Substitutions in a minibinder against a plasma kallikrein Apple domain

The target was an Apple domain of human plasma kallikrein, a blood protease. The site was a patch of strands and loops, and the binder was a helical protein of 93 residues.

Target sequence: CHSKIYPGVDFGGEELNVTFVKGVNVCQETCTKMIRCQFFTYSLLPEDCKEEKCKCFLRLSMDGSPTRIAYGTQGSSGYSLRLC

Starting binder: GEREDLREVAGLRREARRAVGLSARQRQFAYNDVFYDLVQVLERARRERAVSLGLLRAVVSVARAIRREEPGSAAVESHVEYIERLAARLAAQ

Modelled complex:
């Protein structure tokens, strides 16, 4: 499975949900447990974090790939492990 | 140096060519990895003040080859546009 985390990258797509979690690996787990989630971005921007939890953006697209990619961001992105 | 960087880019081109035979999903993963590594090569060259026109051309060439294999992919186009913009900025410095 493609468990790789891409530091400094934002995977853009349709928003399914946004939730606060403690860590990028929890964000990946959350995406993996959500049937429709295909990829995610975990933000480390100060405005996206509170009490050591940060926003986990849960996303999808028509073909399972991000529709927009940004580099040099404060956060990390990856794919659902369900897509193996 | 430039020789080592060009060798890395040549390896990434080979990875991209090998990906053509994968399933659509595995191909998307492989291309994302290649694009990510191409950006890291350029960013490292920028930090080390070791950018050359040869390196910029090689990186853009690989990115464009992937676009030719995946016409109409928004993800691929997004990667290529970023890489072209970054290369243009570095060429102007």
């Amino acid at each position: 499975c493609h468990s790789k985390i891409y530091p400094g990258v934002d995977f853009g797509g349709e928003e399914l949900n946004v939730t606060f979690v403690k860590g990028v690996n929890v964000c990946q787990e959350t995406c993996t447990k959500m049937i429709r989630c295909q990829f995610f971005t975990y933000s480390l921007l100060p405005e996206d974090c509170k009490e050591e939890k940060c926003k986990c953006f849960l996303r999808l697209s028509m073909d399972g790939s991000p529709t927009r990619i940004a580099y040099g961001t404060q956060g990390s992105s990856g794919y659902s492990l369900r897509l193996c | 140096g430039e020789r080592e960087d060009l060798r890395e880019v040549a390896g990434l081109r080979r990875e991209a060519r090998r990906a053509v035979g994968l399933s659509a999903r595995q191909r998307q993963f492989a291309y994302n990895d290649v694009f990510y590594d191409l950006v890291q090569v350029l960013e490292r060259a920028r930090r080390e003040r070791a950018v050359s026109l040869g390196l910029l051309r090689a990186v853009v060439s690989v990115a464009r080859a992937i676009r030719r294999e995946e016409p109409g992919s928004a993800a691929v186009e997004s990667h290529v546009e970023y890489i072209e913009r970054l290369a243009a900025r570095l060429a102007a410095q």

All structures and outcomes here reflect how a prediction model saw the interface, and none was measured in a lab.

On the starting binder's helix 2, Arg25 met target Leu83, Gln28 hydrogen-bonded to target Ser65, and Phe29 lay against target His2 and Tyr79. Further along, Asn32, Asp33 and Tyr36 gathered around target Tyr6, while Val39 reached target Tyr71. Helix 4 followed the target strand from Thr67 to Tyr71. Each round began from the incumbent, meaning the best design so far.

Round 1 changed tyrosine 31 to isoleucine, asparagine 32 to valine and arginine 47 to glutamate, and ranked about level with the start. Val32 kept the contact with target Tyr6 and added Phe11, a reasonable setting for a hydrophobic side chain. Positions 31 and 47 had no lasting partners. Hydrogen bonds elsewhere came and went, and nothing was carried forward.

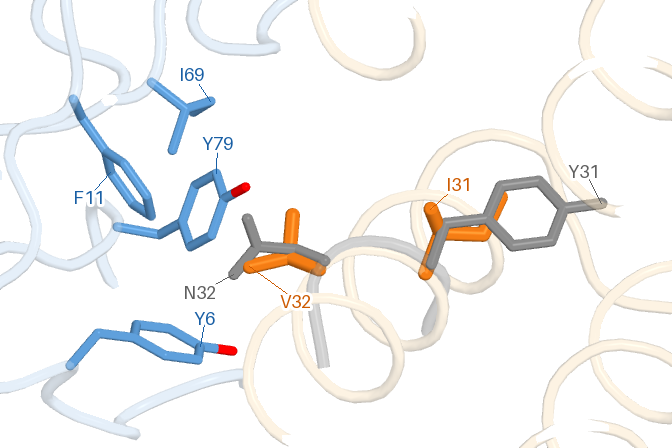
Asparagine 32 to valine and tyrosine 31 to isoleucine, with old side chains gray, new ones orange, and target Tyr6, Phe11, Ile69 and Tyr79 blue. The close-ups each come from a single predicted structure, whose polar contacts are dashed; only those that persist from model to model count as bonds in the text.

Round 2 paired asparagine 32 to valine with serine 78 to histidine. It ranked lower and was dropped. Val32 again reached target Phe11, while His78 kept the serine's hold on target Ile69 but lost Arg68. Binder Gln28 also lost its bond to target Ser65. Since valine had been tolerated before, histidine was the likelier cause, though it was not tested alone.

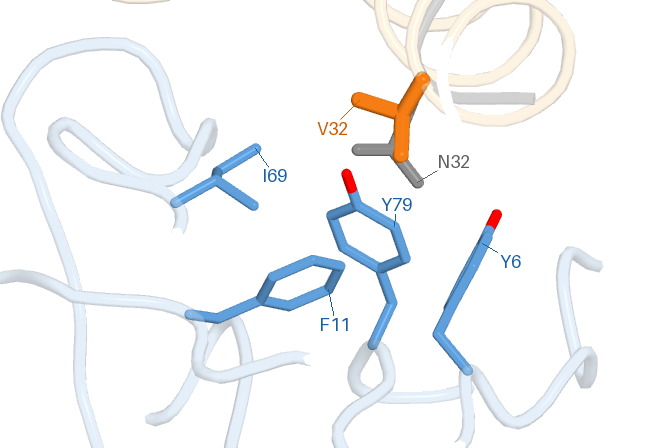
Asparagine 32 to valine, with target Tyr6, Phe11, Ile69 and Tyr79.

In round 3, arginine 25 to leucine and phenylalanine 29 to asparagine gave a design predicted to bind far more weakly. It could not be placed reliably on the target. Leucine's side chain could not replace arginine's hydrogen bond to the target Leu83 backbone, and asparagine lacked the ring that had covered target His2 and Tyr79. Either loss might have been responsible.

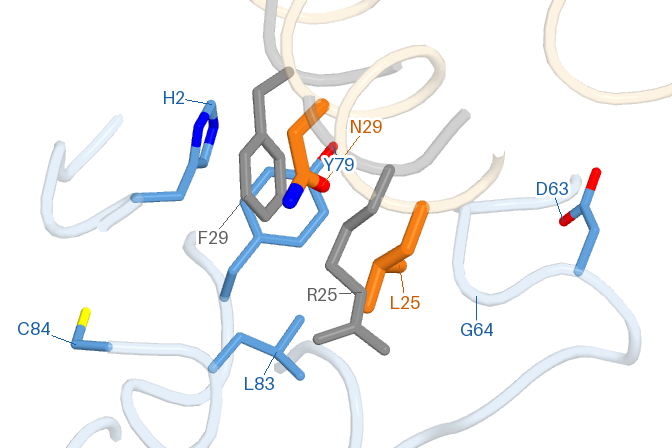
Phenylalanine 29 to asparagine and arginine 25 to leucine, with target His2, Tyr79 and Leu83.

Round 4 took aspartate 33 to threonine and alanine 74 to methionine, and ranked far lower, with no dependable binding geometry. Asp33 had formed a salt bridge with target Lys4 and a hydrogen bond with Tyr6, so removing its charge was plausibly costly. Methionine may also have been too large where alanine had rested on target Thr67.

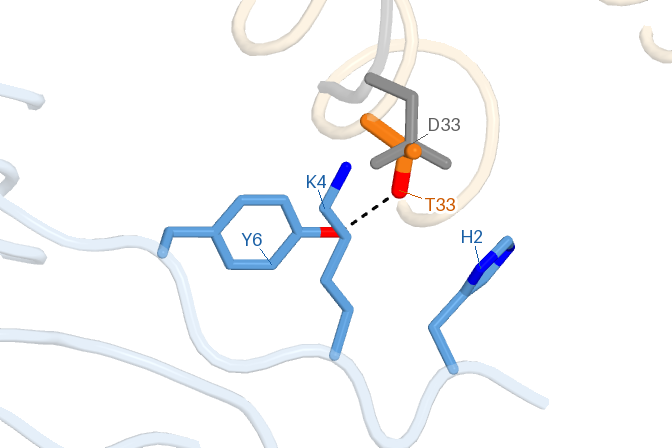
Aspartate 33 to threonine, with target His2, Lys4 and Tyr6.

Round 5 changed aspartate 37 to glutamine and alanine 45 to serine. This design ranked higher and became the incumbent. Neither original helix 2 residue had a stable target contact, and afterwards Gln37 only grazed target Lys4 while Ser45 remained unengaged. The contacts did not explain the gain.

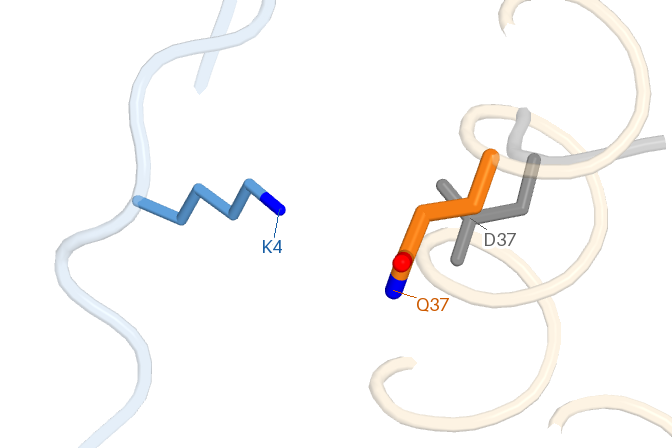
Aspartate 37 to glutamine, with target Lys4.

With valine 39 to tyrosine and alanine 75 to aspartate, round 6 fell far below the incumbent. No trustworthy complex emerged. Val39 had leaned on target Tyr71, and Ala75 had brushed target Ser65, Pro66 and Ile69. A large ring may have crowded the first spot, or a charge may have been hard to bury at the second.

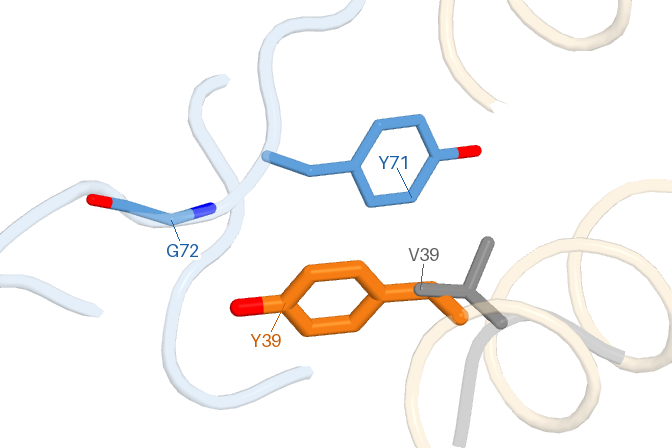
Valine 39 to tyrosine, with target Tyr71 and Gly72.

Round 7 made a single substitution, histidine 79 to serine, which ranked slightly higher and was kept. On helix 4, serine gave up histidine's contact with target Ile69 but still touched and hydrogen-bonded to Tyr71. Binder Tyr82 gained a bond to the target Tyr71 backbone, while binder Tyr36 lost its bond to target Pro7. The smaller side chain perhaps let the helix settle a little differently.

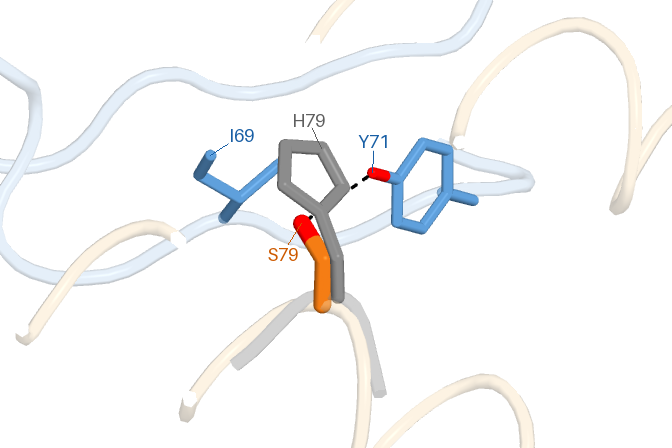
Histidine 79 to serine, with target Ile69 and Tyr71.

Round 8 combined arginine 46 to glutamate, arginine 47 to glutamate and alanine 50 to serine. The ranking hardly moved, so the incumbent stayed. These positions, at the end of helix 2 and in the following loop, made no consistent target contact before or after, which probably explained why reversing charges mattered so little.

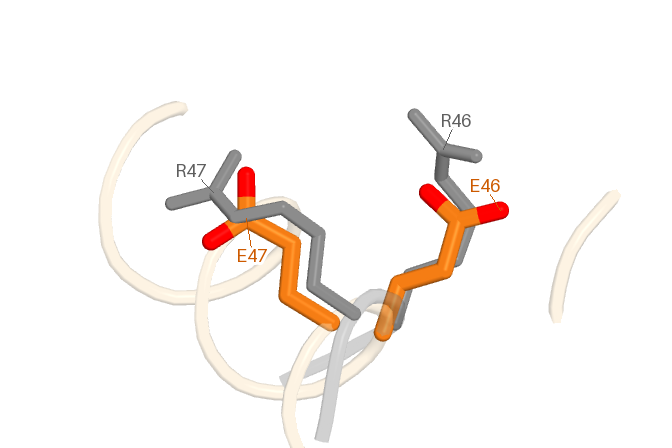
Arginine 46 to glutamate and arginine 47 to glutamate, with no target residue near enough to draw.

Round 9 changed glutamine 28 to glutamate and serine 79 back to histidine, and roughly tied with the incumbent, which was retained. Glu28 hydrogen-bonded to target Tyr79 as well as Ser65, and His79 recovered target Ile69. However, binder Arg25 slipped off target Leu83 and binder Asn32 off target Phe11, so gains and losses may have cancelled.

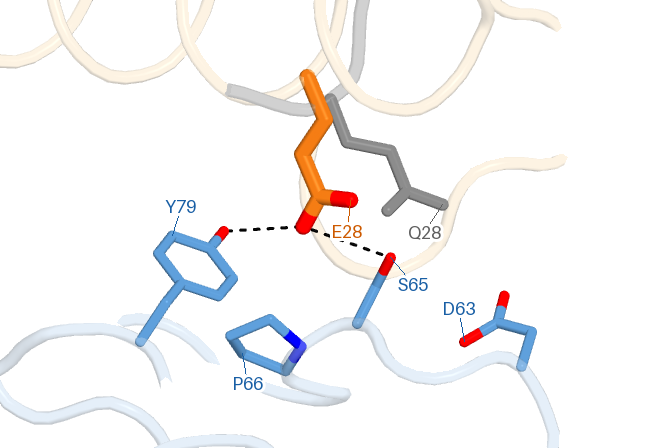
Glutamine 28 to glutamate, with target Asp63, Ser65, Pro66 and Tyr79.

Glutamine 28 to phenylalanine, alone in round 10, was predicted to bind more weakly. The ring lay against target Ser65, Pro66 and Tyr79 but could not keep the hydrogen bond to Ser65. Contacts with target Leu83 and Phe11 disappeared, as in round 9, and this time there was apparently no polar interaction to compensate.

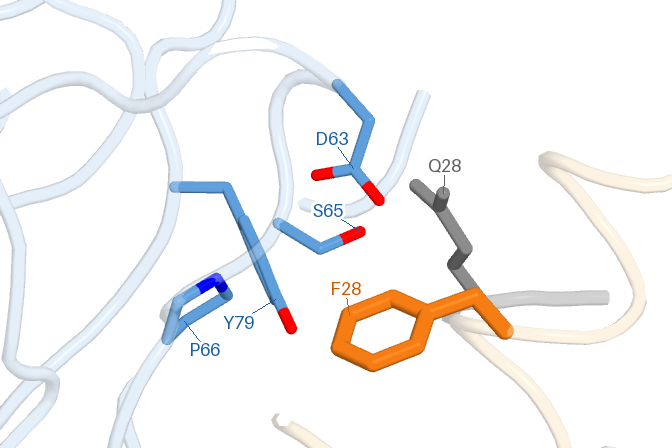
Glutamine 28 to phenylalanine, with target Asp63, Ser65, Pro66 and Tyr79.

Round 11 returned glutamine 37 to aspartate and serine 79 to histidine. It ranked about the same and was not adopted. Asp37 only skimmed target Lys4, His79 regained target Ile69, and the backbone hydrogen bonds exchanged in round 7 switched back. That both substitutions could be undone so cheaply argued against giving either much credit.

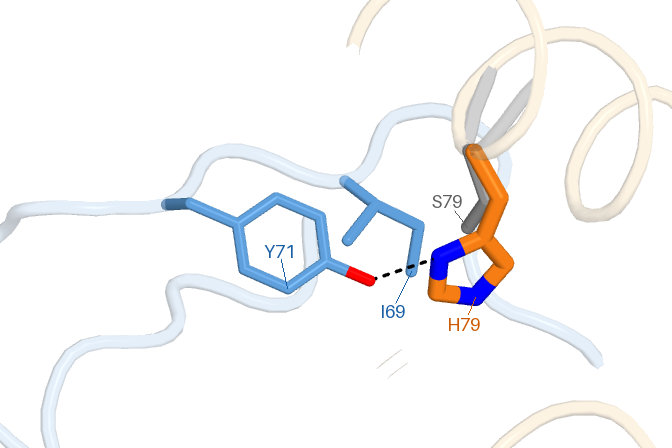
Serine 79 to histidine, with target Ile69 and Tyr71.

Round 12 brought together asparagine 32 to valine, serine 78 to histidine and tyrosine 82 to histidine. Predicted to bind more tightly, it became the incumbent. Val32 touched both target Tyr6 and Phe11, where asparagine by then touched only Phe11. His78 rested on target Arg68 and His82 on target Tyr71, each without its predecessor's backbone hydrogen bond, and binder Ala75 settled onto target Ile69.

Better nonpolar packing may have outweighed the lost bonds. The first two substitutions had ranked lower in round 2, so their effect seemed to depend on His82, on the changes adopted in between, or on both.

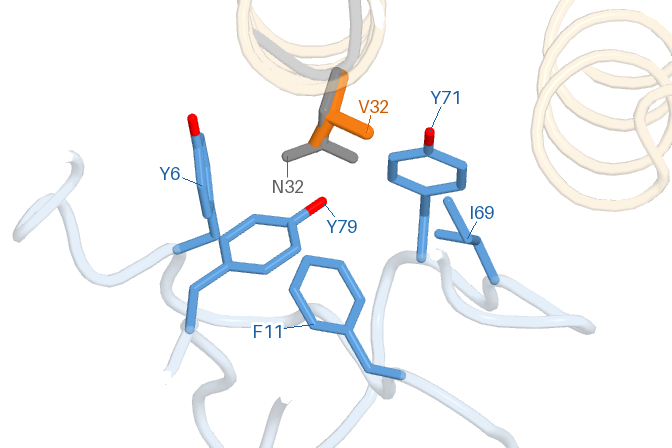
Asparagine 32 to valine, with target Tyr6, Phe11, Ile69, Tyr71 and Tyr79.

In round 13, glutamine 28 to tryptophan and valine 39 to tyrosine ranked far lower. Trp28 hydrogen-bonded to target Ser65 and spread over Pro66 and Ile69, while Tyr39 covered target Tyr71 and Gly72. Meanwhile, target Tyr6 lost its contact with binder Val32 and its hydrogen bond with binder Asp33. The large rings may have won their new contacts by levering helix 2 out of position.

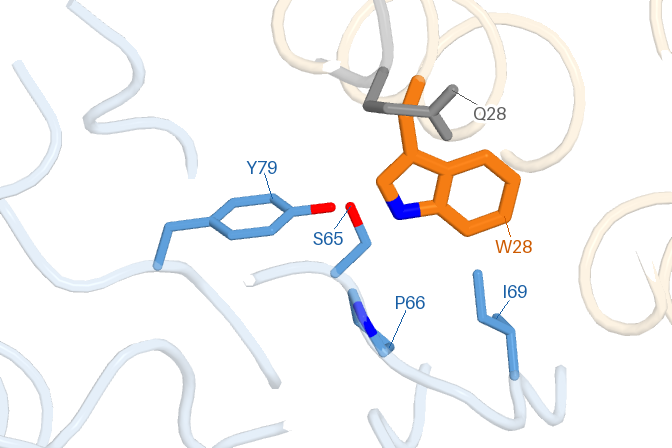
Glutamine 28 to tryptophan, with target Ser65, Pro66, Ile69 and Tyr79.

Round 14 changed arginine 27 to glutamine and alanine 74 to serine. The pair ranked higher and was carried forward. Position 27 had no regular target partner in either form, and Ser74 touched target Thr67 more lightly than alanine had, so the contacts offered no clear reason.

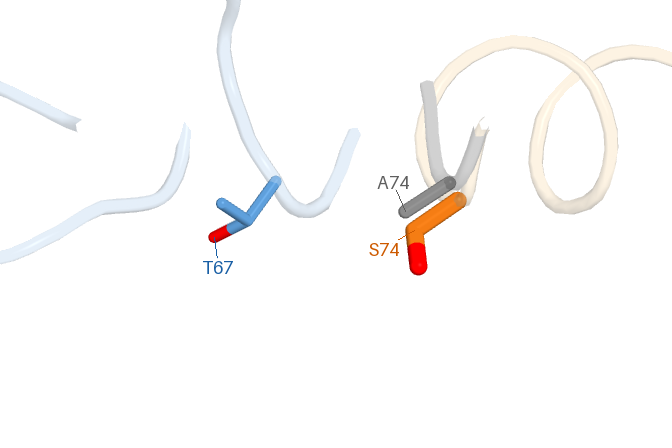
Alanine 74 to serine, with target Thr67.

Round 15 took arginine 25 to phenylalanine and alanine 75 to arginine, and predicted binding was far weaker. Phe25 stayed on target Leu83. Arg75 traded alanine's contact with target Ile69 for a salt bridge to Asp63 and a hydrogen bond to the Pro66 backbone. Binder Val32 lost target Tyr6 and binder Tyr36 lost target Pro7, suggesting that the wider fit had been disturbed.

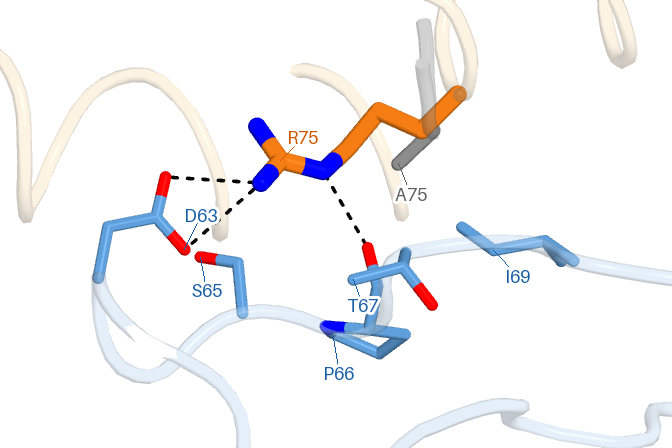
Alanine 75 to arginine, with target Asp63, Pro66 and Ile69.

The best design overall was the one from round 14. It carried Gln27, Val32, Gln37, Ser45, Ser74, His78, Ser79 and His82, and ranked far higher than the start, although its interface was predicted with only moderate confidence.

Final binder: GEREDLREVAGLRREARRAVGLSARQQQFAYVDVFYQLVQVLERSRRERAVSLGLLRAVVSVARAIRREEPGSSAVEHSVEHIERLAARLAAQ

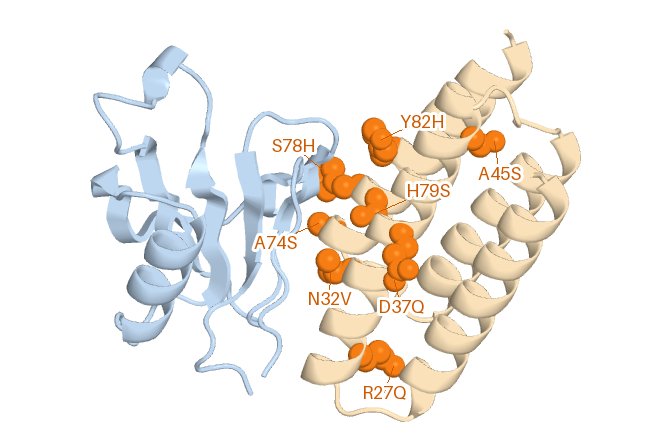
The final complex, with the target pale blue, the binder pale orange and side chains that differ from the start as orange spheres.

The predictions favored a helix 2 seated closely around target Tyr6. That meant a small hydrophobic residue at binder position 32 against target Tyr6 and Phe11, an aspartate at 33 for target Lys4 and Tyr6, and a tyrosine at 36 over target Tyr6, Pro7 and Val9. Nearby, the best design kept Arg25 on target Leu83 and aromatic Phe29 on target His2 and Tyr79. Position 28 suited a modest polar side chain facing target Ser65, and position 39 a compact one against target Tyr71. On helix 4, the favored arrangement put small Ala75 on target Ile69, His78 on target Arg68, and His82 and a hydrogen-bonding residue at 79 on target Tyr71.

The predictions disfavored large rings at binder positions 28 and 39, charges at 75, and the loss of Phe29 or Asp33, though most of that evidence came from paired substitutions and Tyr36 was never varied. Designs that gained contacts while loosening their hold on target Tyr6 ranked far lower.